# Editing a minibinder against YtxJ

The target was the bacillithiol system redox-active protein YtxJ from Bacteroidota, or possibly one domain of it: MKFLKSFFSKQEGEIATSELDWVQLTTEEQLSILDDASALHPQLIYKHSTQCGISSVILRNFSSKEGHPESGINYFVLDLLRYRNLSNAIAEKYGVTHQSPQILIIKDGLIVAHASHSGILEMDINEFA

The starting design was an 85-residue minibinder: MTKKELIKKMIELSEKIKKNPEEYPDGALDKIDEQFDETEEVKKSGMSFGDLQLEKFKEYEKHADEYGGNYKQIEIDALKDMLND

The two are predicted to dock like this:
């Protein structure tokens, strides 16, 4: 995963930090599976744009910040430029106007929270686990 | 390459992407960010360029209504402000 490797380069220092287990969201089959899985655990989707310099910075800061549960939530990252149809399908399925960058949290097949741009960093993900 | 030269490259590329987004490959801006993180200036400060950019972006984002929600222009103007720091 070139993006994730590039994003987590050497600025983290030596201290072991809890890094999120990001899964690339690339197919509608994965979207259907995460939608079904949301009945058991919340699912988080990060819509990432490689044409938005801030998107990479926000993703890194989001991944390293406090407010993530130890378990019980799945994290997905979507490359908006490569998978525009999937991004559109998500916006249509959950009824959230597309923004870049954007996070969506799905529980029981329904959106329960979303945020965009710097607002992503203000969200306490523990509230949804 | 100096910090200011890299910021100028980011502004130029961001302006070109704004005008013709279909013409630019994935990750073009990420490559410039990587060059910034290798500079001595960043290594001395302990803050990545992205962290500095985010701080300035948040400042400009407060005026998103004045931009009509044009977040690409917010990003560009924040970079231009950083160039003059």
């Amino acid at each position: 995963m070139k993006f994730l490797k590039s994003f987590f380069s050497k600025q983290e220092g030596e201290i072991a930090t809890s890094e999120l287990d990001w899964v690339q969201l690339t197919t509608e089959e994965q979207l259907s599976i995460l939608d079904d899985a949301s009945a058991l655990h919340p699912q988080l989707i990060y819509k990432h744009s490689t044409q938005c310099g801030i998107s990479s910075v926000i993703l890194r800061n989001f991944s390293s910040k406090e407010g993530h549960p130890e378990s019980g939530i799945n994290y997905f990252v979507l490359d908006l430029l490569r998978y525009r149809n999937l991004s559109n399908a998500i916006a249509e399925k959950y009824g959230v106007t597309h923004q870049s960058p954007q996070i969506l949290i799905i529980k029981d097949g329904l959106i329960v929270a979303h945020a965009s741009h710097s607002g992503i960093l203000e969200m306490d993900i523990n509230e949804f686990a | 390459m100096t910090k200011k030269e890299l910021i100028k490259k980011m502004i130029e590329l961001s302006e070109k992407i704004k005008k013709n987004p279909e013409e630019y490959p994935d990750g073009a801006l990420d490559k410039i960010d990587e060059q910034f993180d290798e500079t001595e200036e960043v290594k001395k400060s302990g803050m990545s360029f992205g962290d500095l950019q985010l701080e300035k972006f948040k400042e400009y984002e407060k005026h998103a209504d004045e931009y009509g929600g044009n977040y690409k222009q917010i990003e560009i103007d924040a970079l231009k402000d950083m160039l003059n720091d």

The site comprised the target's T50–G53 loop, the helix carrying I54, V57, R60 and N61, and a second patch around H117, S118 and L121. Every edit below was made to the binder. All structures, gains and losses are computed estimates rather than measurements.

## Step 1: D26→R, F57→M

Together, D26→R and F57→M lowered predicted affinity. The binder's D26 had rested against target T50, near the like-charged D79, and its F57 against target I54. Arginine might have eased that repulsion, while methionine gave up a flat ring. With no reliable pose, their effects could not be separated, and the start remained the working design.

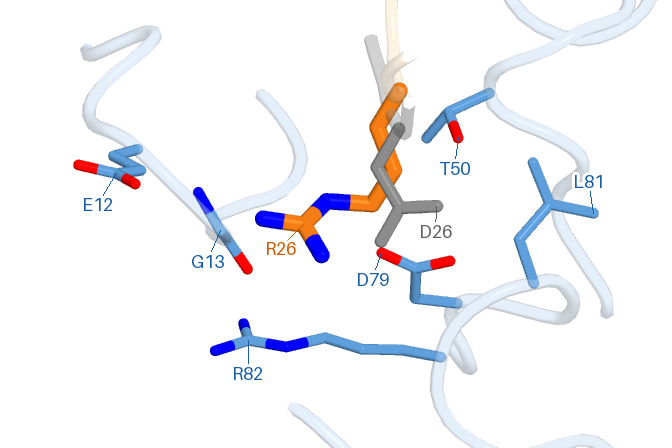
D26→R near target T50 and D79, with the old side chain gray, the new one orange and target residues blue. Throughout, dashed lines are the polar contacts of just the one model drawn; the text follows the consensus of the predictions, so the two can differ.

## Step 2: E61→K, Y71→F, E75→D

Carrying E61→K, Y71→F and E75→D, the binder was predicted to be far weaker. Its E61 had hydrogen-bonded to target S118, Y71 had lain against H117, and E75 had bonded to the G53 backbone. Reversing one carboxylate's charge and shortening the other may have broken those bonds, but the variant's placement was uncertain.

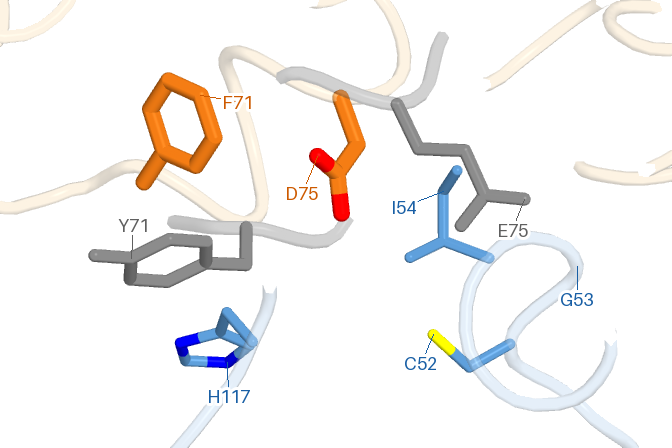
E75→D and Y71→F, laid onto the earlier pose, with target G53, I54 and H117.

## Step 3: L29→H, E61→D, Y71→E

With L29→H, E61→D and Y71→E, computed affinity sank far below the working design's, and no trustworthy pose emerged. The binder's L29 and Y71 had packed against target C52 and H117. Both became more polar, while aspartate at 61 may have been too short to reach target S118.

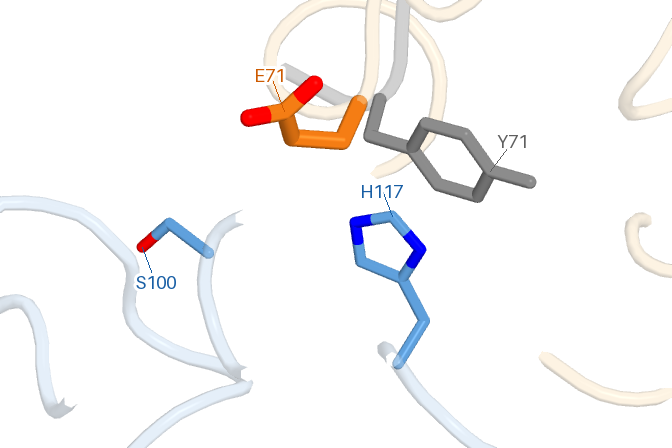
Y71→E, laid onto the earlier pose, with target S100 and H117.

## Step 4: E75→R

There was reason to expect that E75→R weakened binding. The glutamate had touched target I54 and bonded to the backbone of G53. Backbone NH groups near the start of a helix suit a carboxylate, and arginine, itself a hydrogen-bond donor, could hardly substitute. This remains an inference, since the new pose was unreliable.

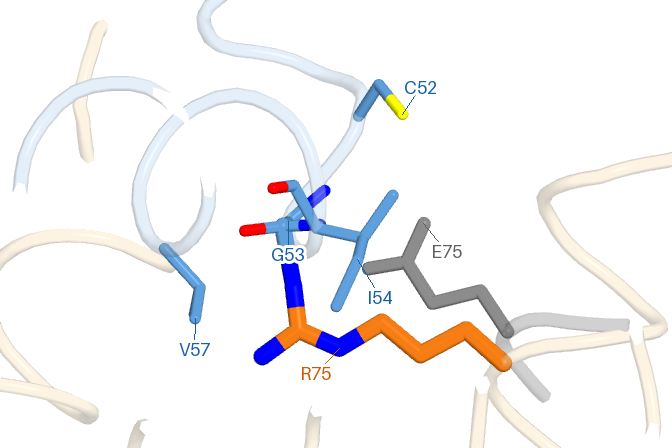
E75→R beside target C52, G53 and I54.

## Step 5: Y24→T, F57→Y, K72→A

The variant with Y24→T, F57→Y and K72→A was predicted to bind better and became the working design. Binder Y24 had only grazed target Q51, whereas T24 made a backbone hydrogen bond to it. A72 gave up lysine's bond to that residue, and Y57 kept a ring against target I54. The binder's L54 also reached I54, and E75 gained a bond to its backbone. No single edit could claim the credit.

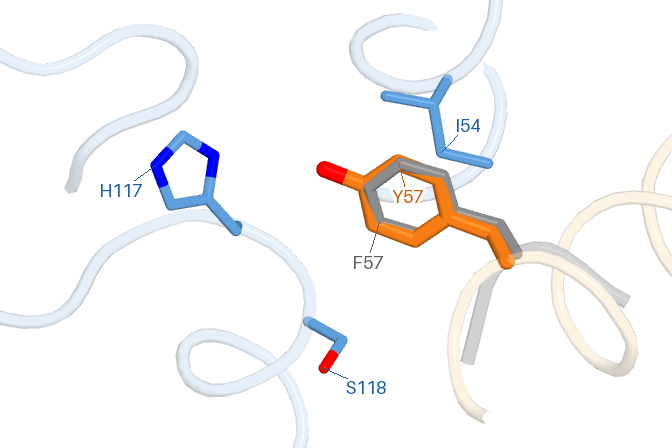
F57→Y with target I54, H117 and S118.

## Step 6: Q53→M, Y57→K

Here the effect of Q53→M and Y57→K was a steep drop in predicted affinity. Both original side chains had packed against target I54. Replacing a ring with a charged lysine beside that hydrophobic residue is a plausible cause, though the pose was too uncertain to check and methionine was never tried alone.

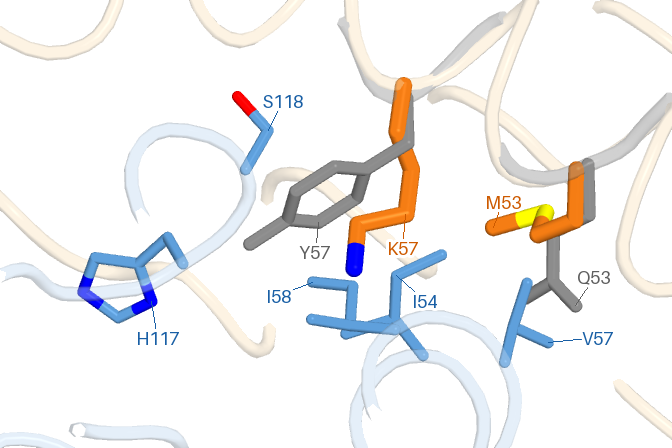
Y57→K and Q53→M, laid onto the earlier pose, around target I54 and V57.

## Step 7: P21→S, E34→W, G50→L

Carrying P21→S, E34→W and G50→L, the binder was probably much weaker, with no dependable pose. Its P21 had made a backbone bond to target Q51, while E34 had brushed K2 and G50 had brushed V57 and R60. Serine may have loosened the proline's loop, or the bulkier residues may have crowded the interface.

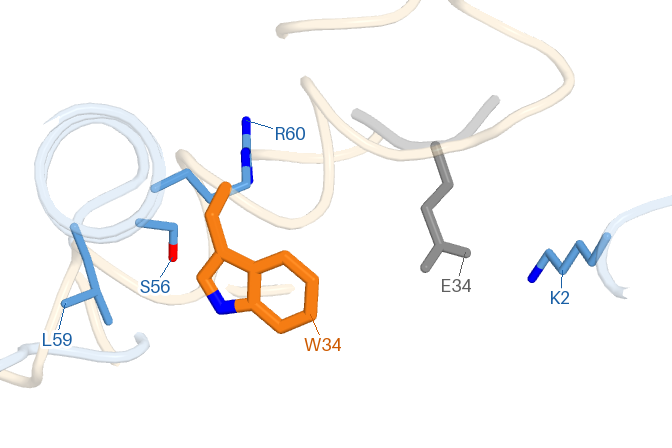
E34→W, laid onto the earlier pose, near target K2, S56 and R60.

## Step 8: D51→E, L54→Q, Y71→F

Modelled affinity fell far below the working design's with D51→E, L54→Q and Y71→F. The binder's L54 had nestled among target I54, V57 and L121, a nonpolar patch ill suited to glutamine's amide. Its D51 had only skimmed target N61, and Y71 had leaned on H117. Losing leucine is a likely contributor, but no convincing pose was available to confirm it.

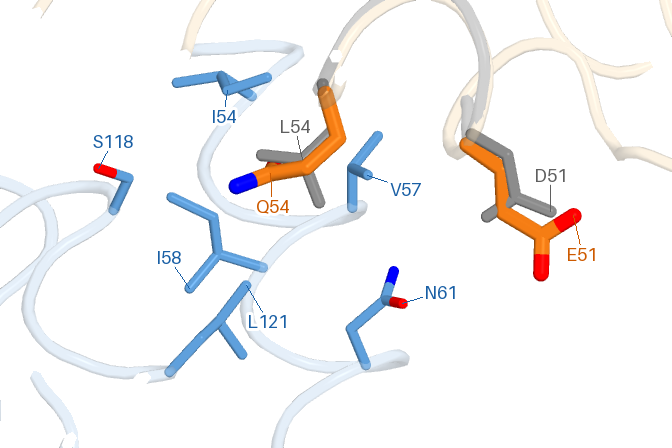
L54→Q and D51→E, laid onto the earlier pose, with target I54, V57, N61 and L121.

## Step 9: Y71→F, E75→R

Y71→F with E75→R was expected to make binding much weaker, and left the pose unresolved. Binder E75 had by now bonded to the backbone of both target G53 and I54, so arginine plausibly had more to disrupt than in step 4. Removing the hydroxyl from the ring facing target H117 had an unknown share.

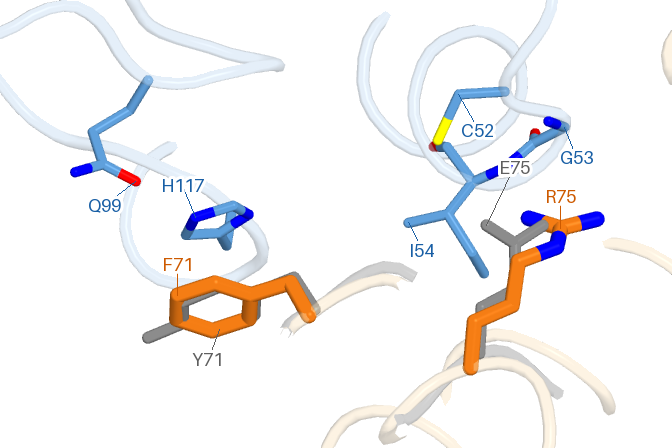
E75→R and Y71→F with target G53, I54 and H117.

## Step 10: Y71→R

The Y71→R variant bound worse in the prediction. Arginine still packed against target H117 and even added a hydrogen bond to it, so the contacts did not explain the loss. Perhaps a rigid ring suited that histidine better than a flexible, charged chain.

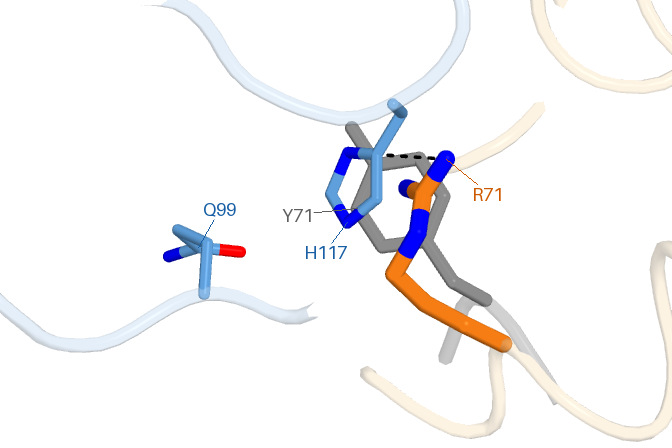
Y71→R beside target Q99 and H117.

## Step 11: Q53→F

Q53→F raised predicted affinity sharply and was carried forward. Glutamine had touched target I54, while phenylalanine covered both I54 and G53. Glycine has no side chain, so it probably left room for a flat ring to lie close.

Elsewhere, the binder's G27 and L29 gained backbone bonds to target T50, and D30 bonded to target H48. Binder D26 no longer sat close to target D79, though L54 lost its packing on V57. This single edit seemed to reseat the interface.

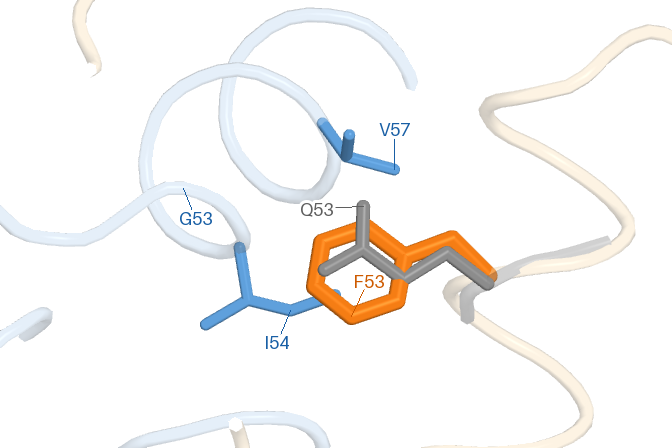
Q53→F with target G53, I54 and V57.

## Step 12: D51→N, A72→K

Carrying D51→N and A72→K, the binder was probably weaker than the working design. Its N51 bonded to target N61, which aspartate had only grazed, and K72 recovered its bond to the target's Q51 backbone. However, binder G27, L29 and D30 lost backbone bonds to target T50. The new bonds apparently did not pay for the overall change.

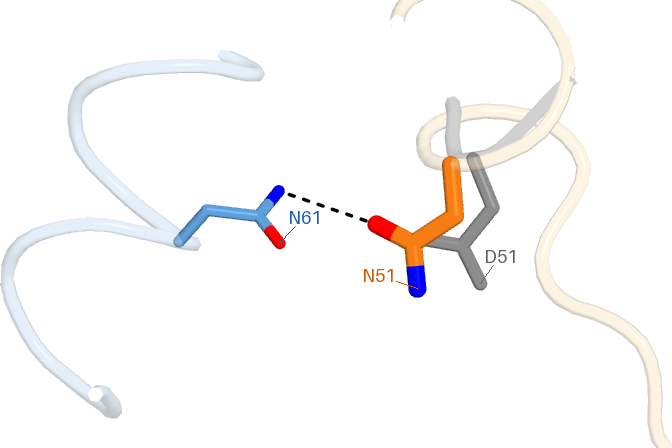
D51→N facing target N61.

## Step 13: M10→K, F36→L

With M10→K and F36→L, computed affinity rose, and this variant became the working design. Neither binder position had touched the target steadily, and afterwards K10 only brushed target G53, so the effect was probably indirect.

The binder's S48 regained a hydrogen bond to target R60, and D51 regained its salt bridge to R60 and bond to N61. Binder L29 left target C52, and both G27 and L29 lost their bonds to T50, which were evidently dispensable here.

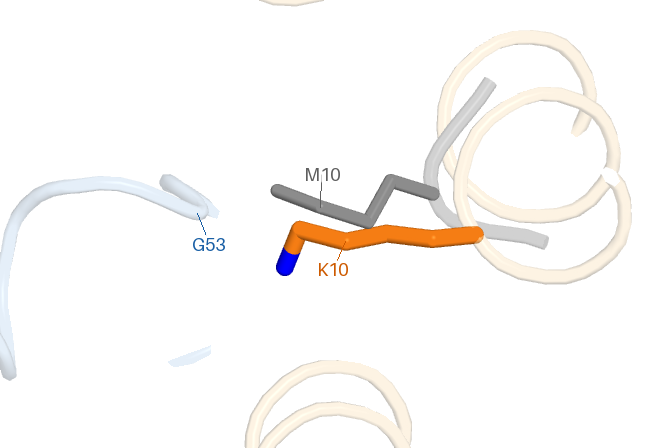
M10→K near target G53.

## Step 14: D26→P, L29→T, G50→Y

There was reason to expect far weaker binding from D26→P, L29→T and G50→Y. Binder position 26 stayed marginal, and T29 only skimmed target G53 where leucine had packed on Q51. Y50 packed against target V57 and R60 and bonded to R60, but binder D51 lost R60 and N61, and L54 lost target I54. The ring may have displaced more valuable contacts than it made.

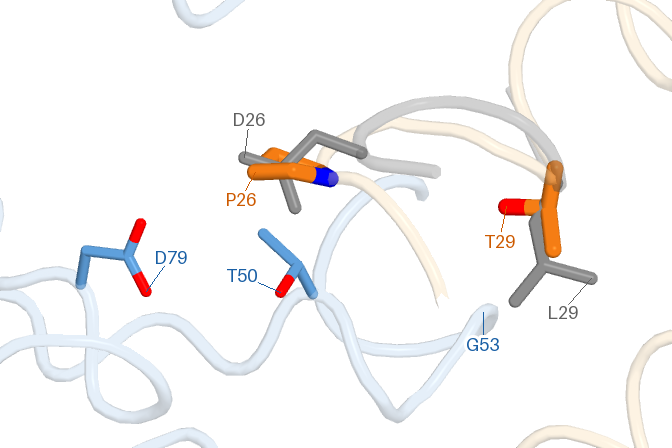
L29→T and D26→P near target T50, G53 and D79, with the old binder laid onto the new pose.

## Step 15: G50→S, D51→E

The variant with G50→S and D51→E was predicted to bind far worse. Binder S50 packed on target V57, but E51 lost aspartate's salt bridge to R60 and only grazed N61. Binder D30 and D33 paired with R60 instead, while the S48, L29 and L54 contacts with target R60, Q51 and I54, respectively, disappeared. Keeping the charge was not enough, perhaps because added bulk at either position shifted the fit.

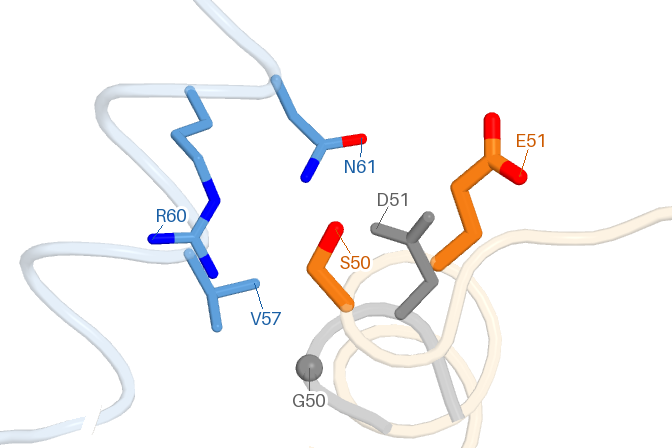
G50→S and D51→E with target V57, R60 and N61.

## Step 16: P21→R, L54→I

P21→R and L54→I lowered predicted affinity and were not kept. The binder's new isoleucine still met target I54, V57 and L121. Its R21, however, lost proline's backbone bond to target Q51, and L29 also slipped off Q51. That suggests a loosened loop, though isoleucine's different branching may have contributed.

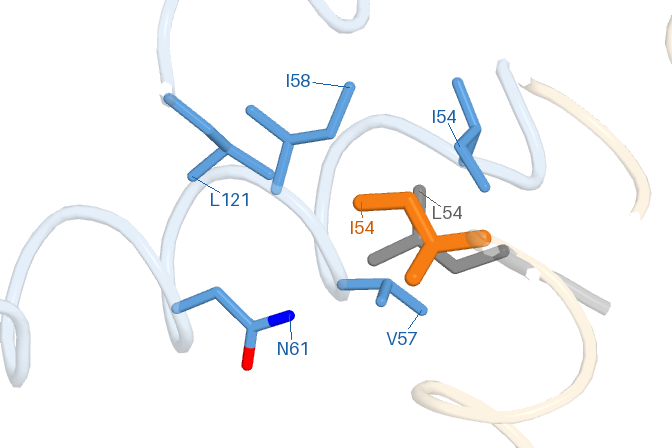
Binder L54→I among target I54, V57 and L121.

## The final design

The best design came from step 13 and carried M10→K, Y24→T, F36→L, Q53→F, F57→Y and K72→A. Its interface was confidently modelled, and its predicted binding far exceeded the start's.

Final sequence: MTKKELIKKKIELSEKIKKNPEETPDGALDKIDEQLDETEEVKKSGMSFGDLFLEKYKEYEKHADEYGGNYAQIEIDALKDMLND

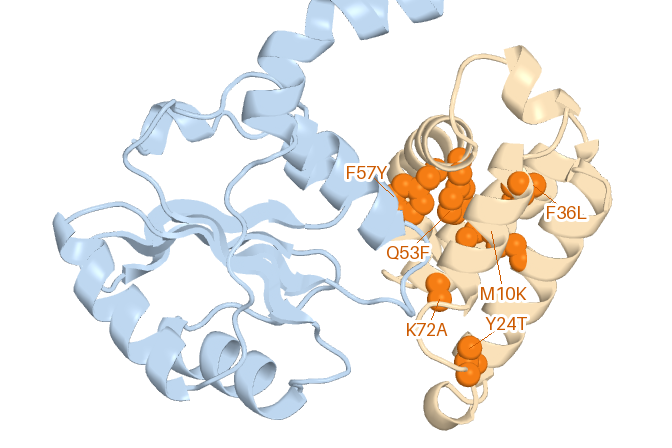
The final complex, with the target pale blue, the binder pale orange and side chains differing from the start as orange spheres.

## What this target wants

The predictions favor a nonpolar cover for target G53, I54, V57 and L121, supplied by binder F53, L54 and Y57. Phenylalanine at 53 had the clearest support, as a large gain from one edit.

Around that core, they favor binder E75 at the target's G53–I54 backbone and Y71 against H117, where arginine alone fared worse in each case. With less direct evidence, they favor binder E61 at target S118, S48 and a short acidic D51 at R60 and N61, and P21 and L29 at Q51.

Variants that enlarged binder G50, put polar side chains at 54 or 57, or replaced P21 were all predicted to bind worse, although each carried other edits too. An extra hydrogen bond did not by itself make a better prediction.